The target is the archaeal H/ACA RNA-protein complex protein Gar1.

Target sequence: MIFGEKLRLLGRVKNVSHEGKLIVKADFAPAENALVVDGRKRKIGKVIKIFGPVRAPYVAIRPMRGQRALTIIGQELYIPPEGEHGKAKRRDGADRKMSRMQ

Starting minibinder sequence: SNPMEDRRKRRELKKIFKEARKVQRKIARVTKGKELTPERREILRAVKNYIEMGKDIEDMARQGNLDAALEMARFNLEEFKYYLEELKKLN

Predicted structure:
Amino acid sequence: MIFGEKLRLLGRVKNVSHEGKLIVKADFAPAENALVVDGRKRKIGKVIKIFGPVRAPYVAIRPMRGQRALTIIGQELYIPPEGEHGKAKRRDGADRKMSRMQ
Amino acid sequence: SNPMEDRRKRRELKKIFKEARKVQRKIARVTKGKELTPERREILRAVKNYIEMGKDIEDMARQGNLDAALEMARFNLEEFKYYLEELKKLN
């Protein structure tokens, strides 16, 4: 049983750049530095760059430490409610931002 | 917006696309006849996906999003160049 907010589908991973960034063709423009998770709410990385129009951007994500196997290509990634307000995220305010998303 | 600057940006974008197509042709050439190992398959899948991104870059330019189109086009070109060199190392 999970108490939690709904995840917003960002899009599928199209590529992994040679520097290890995940490139997602997204359905909306997320906030800079937004947290990105998979469908099981496991942390994947953070948004570092957004290219193109707000309704159909490409989004570059810096993955968290660990391997970014090419098997992640095609995987759906999500923005959790707490990640929608990730601009200028501070550690001392993170929990309040997450609860605000309800 | 500045029509002269827009014309300059569109010219630069065309140059980048032209160079990207040259690199794509080299990728095809160095891959022809080679065994499709897991390493080559992964690289070629990434290359194919960057080629498809090029269609969206063209759409951005048609919509007047020239700075975004240039940024994405330069990013893609660097990926093509990188993967060309990786494929050469595998040969």

All structures and binding outcomes described here are computed, not measured.

Against the starting sequence, which is the initial working design, Y to S at position 50 with Y to A at position 82 is predicted to leave a much poorer binder. Y50, on helix 2, lies against target N15, and Y82, on helix 3, against target H18. The mutant cannot be placed reliably on Gar1. Removing both rings plausibly strips away too much contact surface, and neither mutation is kept.

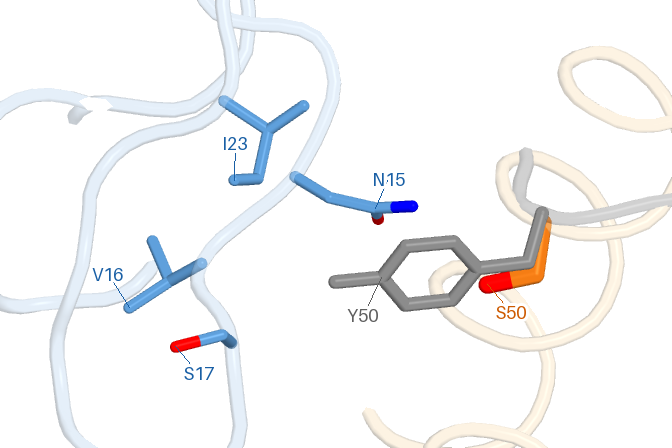
Y to S at position 50, overlaid on the earlier pose near target N15, V16, S17 and I23, with the old side chain gray, the new one orange and target residues blue. Here and below, any dashes link polar atoms that lie close in one sampled model; some don't hold up in repeat predictions, and the text doesn't count them.

Consider E to I at position 42 with A to N at position 68, which tends to worsen predicted binding. On helix 2, I42 touches target L70 just as the glutamate does. On helix 3, N68 meets target G52, which alanine only grazes. These contacts do not explain the decline, and the starting sequence stays.

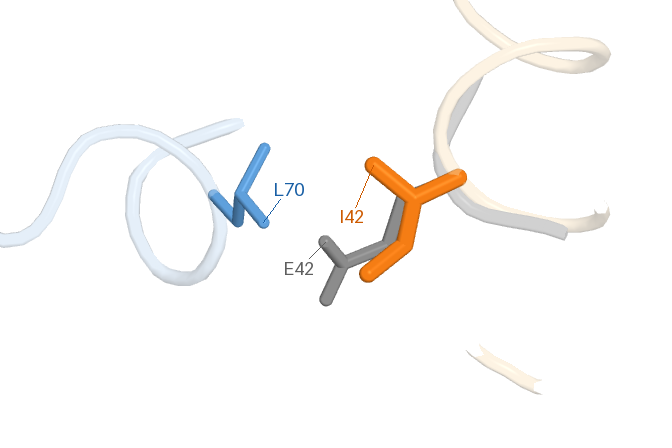
E to I at position 42, beside target L70.

The predicted outcome for A to N at position 46 with D to S at position 56, relative to the working design, is a loss. Residue 46 trades its backbone hydrogen bond to target N15 for a bond to the backbone of target V16. S56 still touches and hydrogen-bonds to target Y58, but lacks the aspartate's salt bridge to target K25. The missing charge pair is a plausible cause, although both helix 2 mutations may contribute.

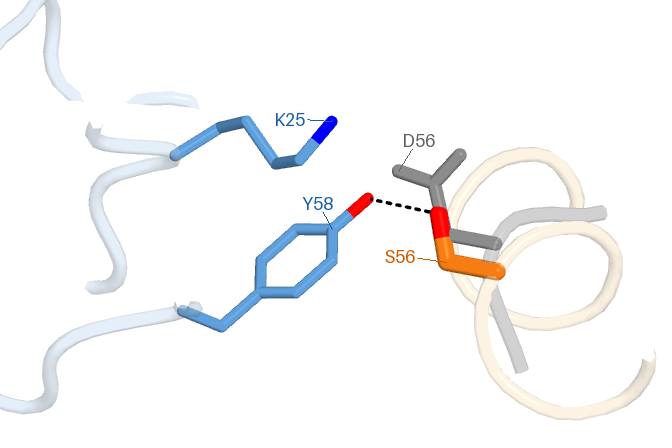
D to S at position 56, with target K25 and Y58.

If the binder is given E to Q at position 42 and N to M at position 65, it is expected to bind the target better. Q42 keeps the contact with target L70. In the loop before helix 3, asparagine only brushes target P53, whereas M65 reaches target G52, P53 and Q102. Binder E52 also gains a salt bridge to target K14. A flexible nonpolar chain may suit the target's glycine-proline loop, and a neutral amide may sit more easily beside leucine. Both mutations enter the working design.

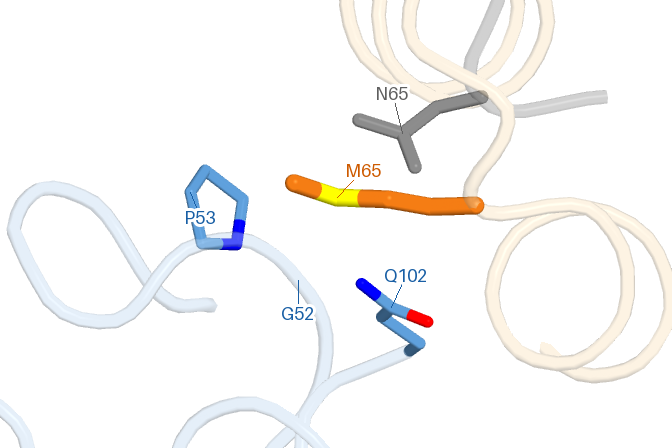
N to M at position 65, with target G52, P53 and Q102.

Against this new working design, M to F at position 53 with E to R at position 71 is predicted to weaken binding greatly. M53 normally rests on target I23 and Y58, while E71 lies along target F51 and forms a salt bridge with target K49. No dependable binding pose emerges. Arginine could repel the lysine, and a rigid ring may fit poorly where methionine can bend.

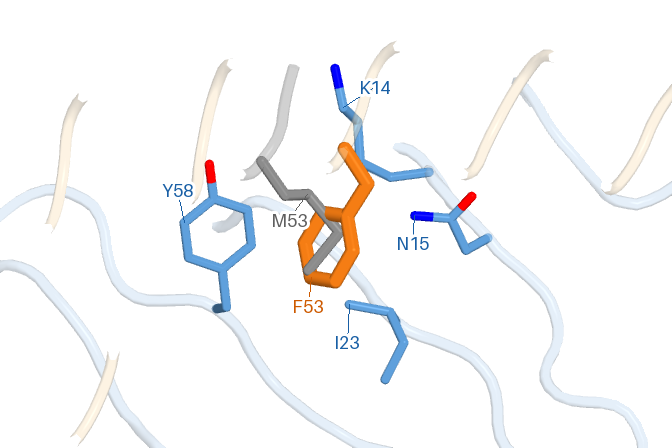
M to F at position 53, among target K14, N15, I23 and Y58.

Consider A to R at position 68 with E to K at position 78, which tends to improve modelled binding. R68 only skims target G52 and V54, but K78 lies against target H18, where glutamate makes no lasting contact. Binder R45 gains a hydrogen bond to the backbone of target I73, and binder D56 and M72 meet target P53 and G52, respectively. Meanwhile, binder A46, E52 and M53 lose their links to target N15, K14 and I23. The benefit may come from lysine's reach or from this wider rearrangement. Both mutations are carried forward.

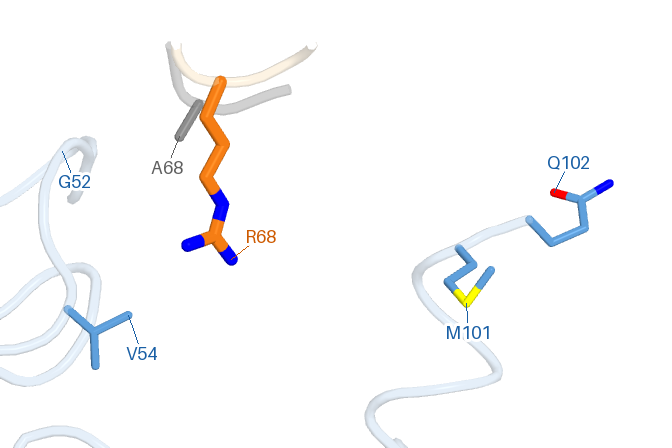
A to R at position 68, near target G52, V54, M101 and Q102.

For Y to S at position 50 with M to V at position 53, the computed outcome is a large loss. In the working design, these helix 2 residues cover target N15 and Y58. The mutant has no credible placement, perhaps because serine and valine are too short to span the gap. Since S50 again comes with another mutation, its own cost is unknown.

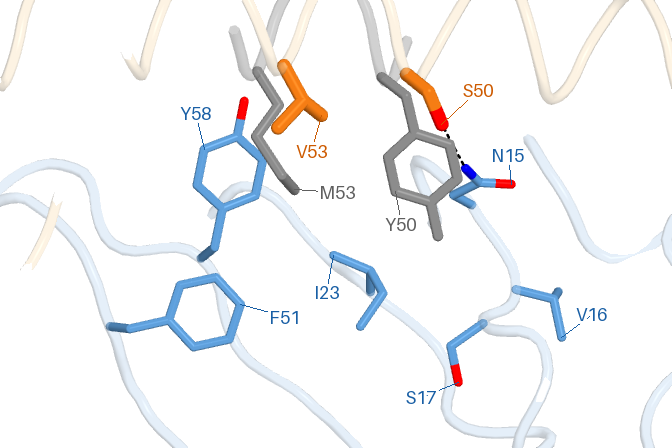
Y to S at position 50 and M to V at position 53, with target N15, V16, S17, I23, F51 and Y58.

If the binder is given A to R at position 46 and K to E at position 78, it is predicted to bind much worse. Alanine makes only glancing contacts here, while R46 touches target V16 and forms a backbone hydrogen bond to target N15. E78, however, gives up target H18, and the bond from binder R45 to target I73 disappears. Losing the lysine may matter, or a large residue at 46 may shift the helix.

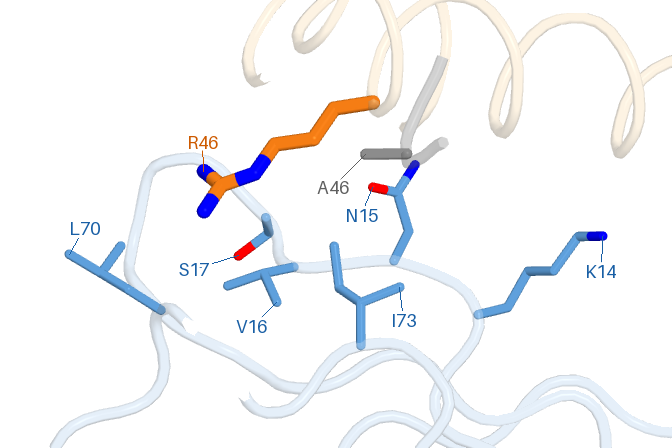
A to R at position 46, with target K14, N15, V16, S17, L70 and I73.

Against the working design, Y to N at position 50 with M to W at position 53 is predicted to give a far poorer binder. The side chain facing target N15 shrinks, the one facing target Y58 grows, and the complex cannot be modelled with confidence. Added bulk at 53 apparently does not make up for a smaller residue at 50.

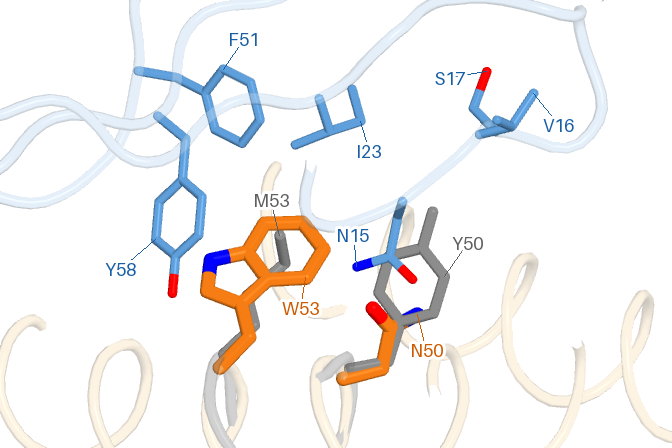
Y to N at position 50 and M to W at position 53, overlaid on the earlier pose near target N15, I23, F51 and Y58.

Consider E to D at position 79 with Y to F at position 82, which tends to worsen predicted binding sharply. Like glutamate, D79 touches target S17 and H18 and hydrogen-bonds to the histidine's side chain and backbone. F82 preserves the ring contact with that histidine. Only the bond from binder R45 to target I73 is lost, so the contacts say little about why the drop is so large.

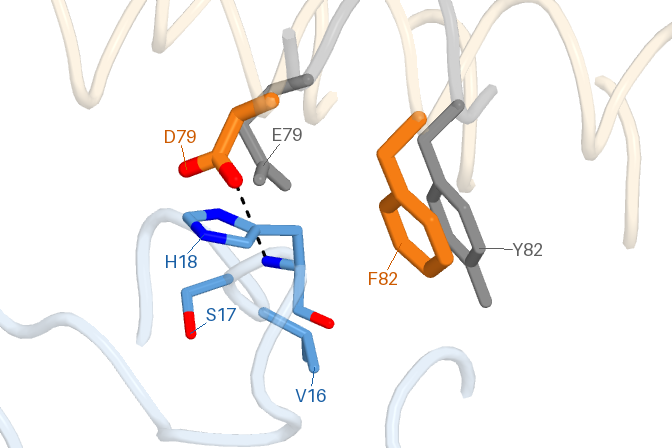
E to D at position 79 and Y to F at position 82, with target V16, S17 and H18.

The predicted result of Q to E at position 42 with Y to F at position 82 is a large loss. F82 remains against target H18, but E42 no longer holds its contact with target L70. Binder Y83 also leaves that leucine and binder R45 loses its bond to target I73, although binder F75 gains target F51. A charge at 42 may unsettle this nonpolar patch in the working design, though the starting glutamate does touch it.

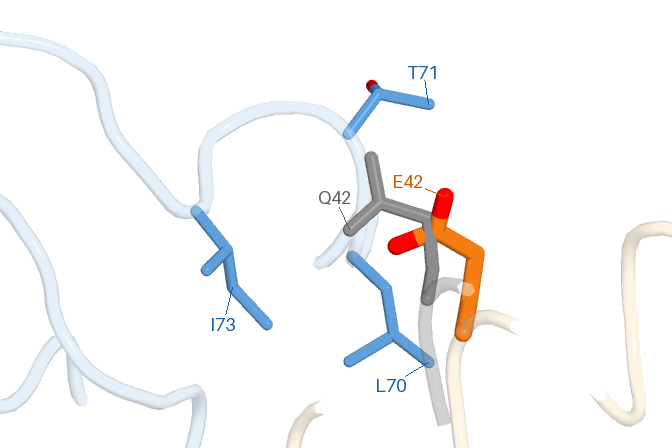
Q to E at position 42, near target L70, T71 and I73.

If the binder is given R to Q at position 68 and F to D at position 75, it is expected to bind about as well as before. D75 gives up the ring's contacts with target S17 and I23. Q68, more engaged than the arginine, lies against target F51 and hydrogen-bonds to the backbone of target G52. Elsewhere, binder E52 and M53 engage target K14, while binder R45, D56 and M72 each lose an interaction. Gains and losses may cancel, and the working design retains R68 and F75.

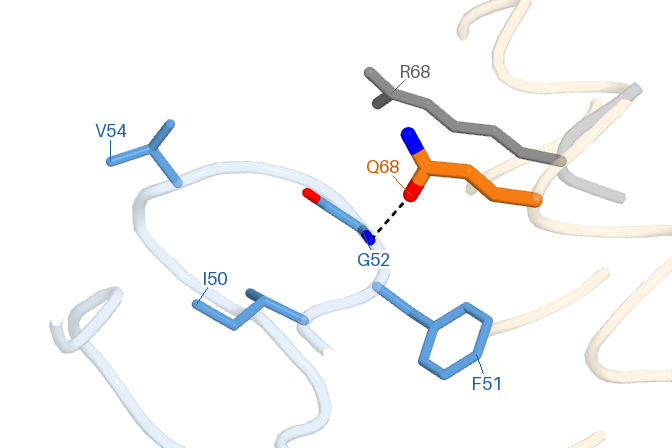
R to Q at position 68, with target I50, F51, G52 and V54.

Compared with the working design, R to E at position 45 with E to V at position 79 is predicted to make a much poorer binder. E45 loses hold of target I73, whose backbone carbonyl can accept a hydrogen bond from arginine but not from a carboxylate. V79 scarcely reaches target H18, and its side chain cannot hydrogen-bond. Binder F75 picks up target H18 and F51, apparently too little to offset polar losses on both helices.

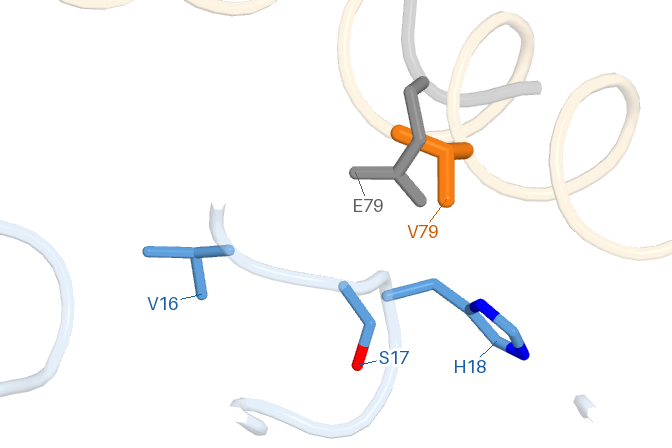
E to V at position 79, beside target V16, S17 and H18.

Consider E to N at position 79 with Y to F at position 82, which tends to improve computed binding. N79 keeps the contact with target S17 and the hydrogen bonds to target H18, and F82 stays against the histidine. Binder Y50 now bonds to the backbone of target V16 and S17, and binder A46 regains its bond to target N15. This mutant differs from the earlier D79/F82 mutant only at 79, so asparagine is clearly favored over aspartate. A neutral amide, able to both donate and accept hydrogen bonds, may better suit close approach to the backbone. Both mutations join the working design.

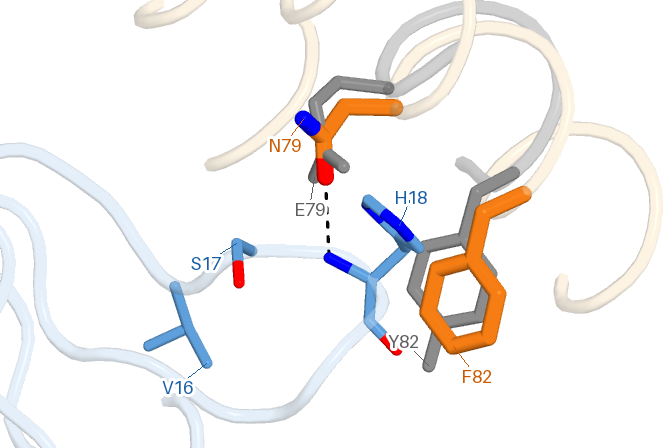
E to N at position 79 and Y to F at position 82, with target V16, S17 and H18.

For N to W at position 49 with D to Y at position 56, the predicted outcome is a severe loss. Binder N49 normally hydrogen-bonds to the backbone of target K14, while D56 pairs with target K25, bonds to target Y58 and touches target P53. The mutant finds no convincing pose. Large rings probably crowd these compact polar sites, and tyrosine cannot replace the salt bridge.

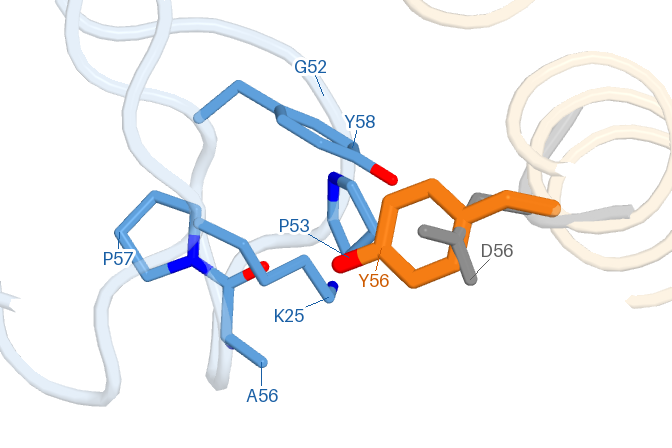
D to Y at position 56, overlaid on the earlier pose near target K25, G52, P53 and Y58.

If the binder is given R to Q at position 45 and Y to L at position 83, it is predicted to bind worse. Q45 only grazes target I73, which arginine lies against. L83 loses both the tyrosine's hydrogen bond to the backbone of target V16 and its contact with target L70. The backbone bonds involving binder A46 and Y50 vanish too, suggesting that the longer side chains help seat this end of the interface.

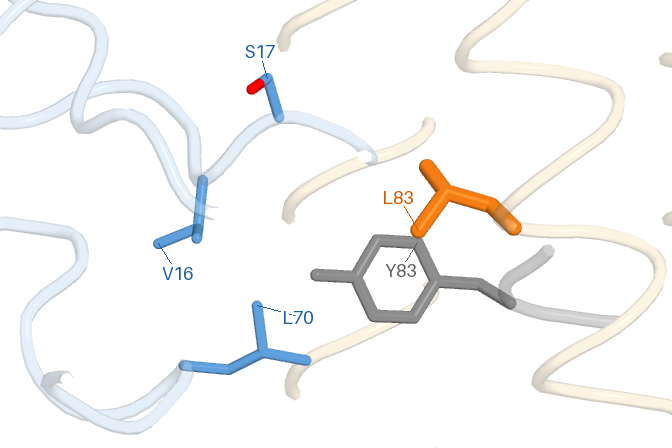
Y to L at position 83, with target V16, S17 and L70.

Against the working design, F to V at position 75 with N to D at position 79 is predicted to leave a far poorer binder. V75 falls short of target S17, I23 and F51, all touched by phenylalanine. D79 preserves asparagine's contacts, but binder A46 and Y50 lose their bonds to target N15 and S17. The earlier comparison makes aspartate a suspect, although the missing ring may add to the cost.

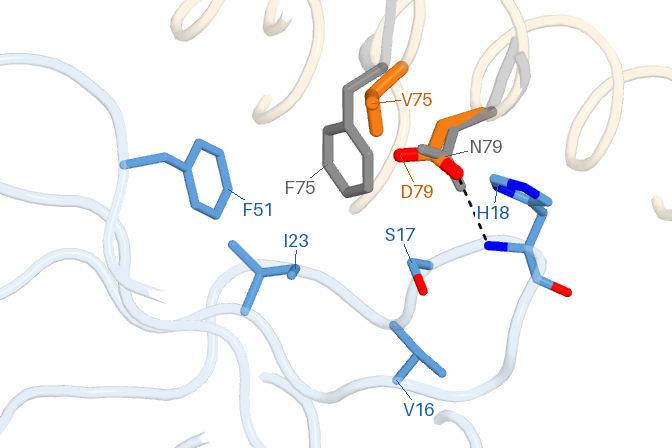
F to V at position 75 and N to D at position 79, with target V16, S17, H18, I23 and F51.

The best design overall carries Q42, M65, R68, K78, N79 and F82. It has a confidently modelled interface and is predicted to bind far better than the starting sequence.

Final sequence: SNPMEDRRKRRELKKIFKEARKVQRKIARVTKGKELTPERRQILRAVKNYIEMGKDIEDMARQGMLDRALEMARFNLKNFKFYLEELKKLN

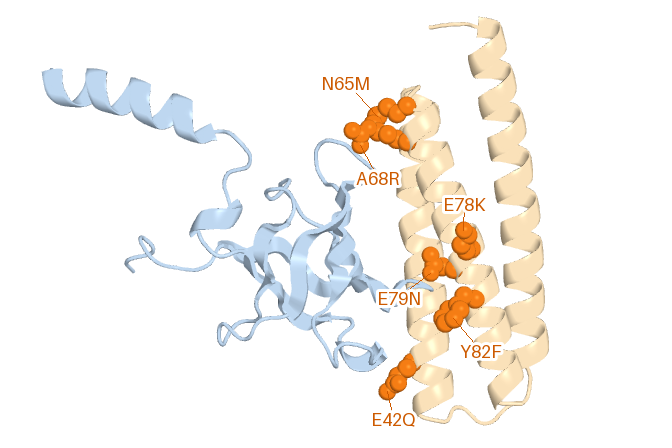
The final complex, with Gar1 pale blue, the binder pale orange and side chains that differ from the start as orange spheres.

The predictions favor a binder whose helices 2 and 3 follow the target's K14 to H18 segment with polar groups able to bond to its backbone. Binder N49, Y50, N79 and Y83 fill this role, with a small alanine at 46 and with K78 and F82 against target H18. Binder M53, M60, M72 and F75 supply nonpolar cover across target I23, F51, P53 and Y58, while Q42 and R45 meet target L70 and I73. Acidic side chains at binder positions 52, 56 and 71 pair with target K14, K25 and K49, respectively. Binder R68 bonds to the backbone of target G52, where glutamine also appears workable. M65 arrives with a predicted gain but is not among the final contacts.

The predictions disfavor aspartate at binder position 79 most directly. Other warnings rest on paired mutations: shrinking Y50 or Y83, replacing M53, enlarging A46, placing large rings at 49 and 56, removing the acid at 56, reversing the charge at 45 or 71, and restoring glutamate at 42 or 78. Loss of the ring at 75 is tolerated only alongside Q68, so the predictions otherwise favor keeping it.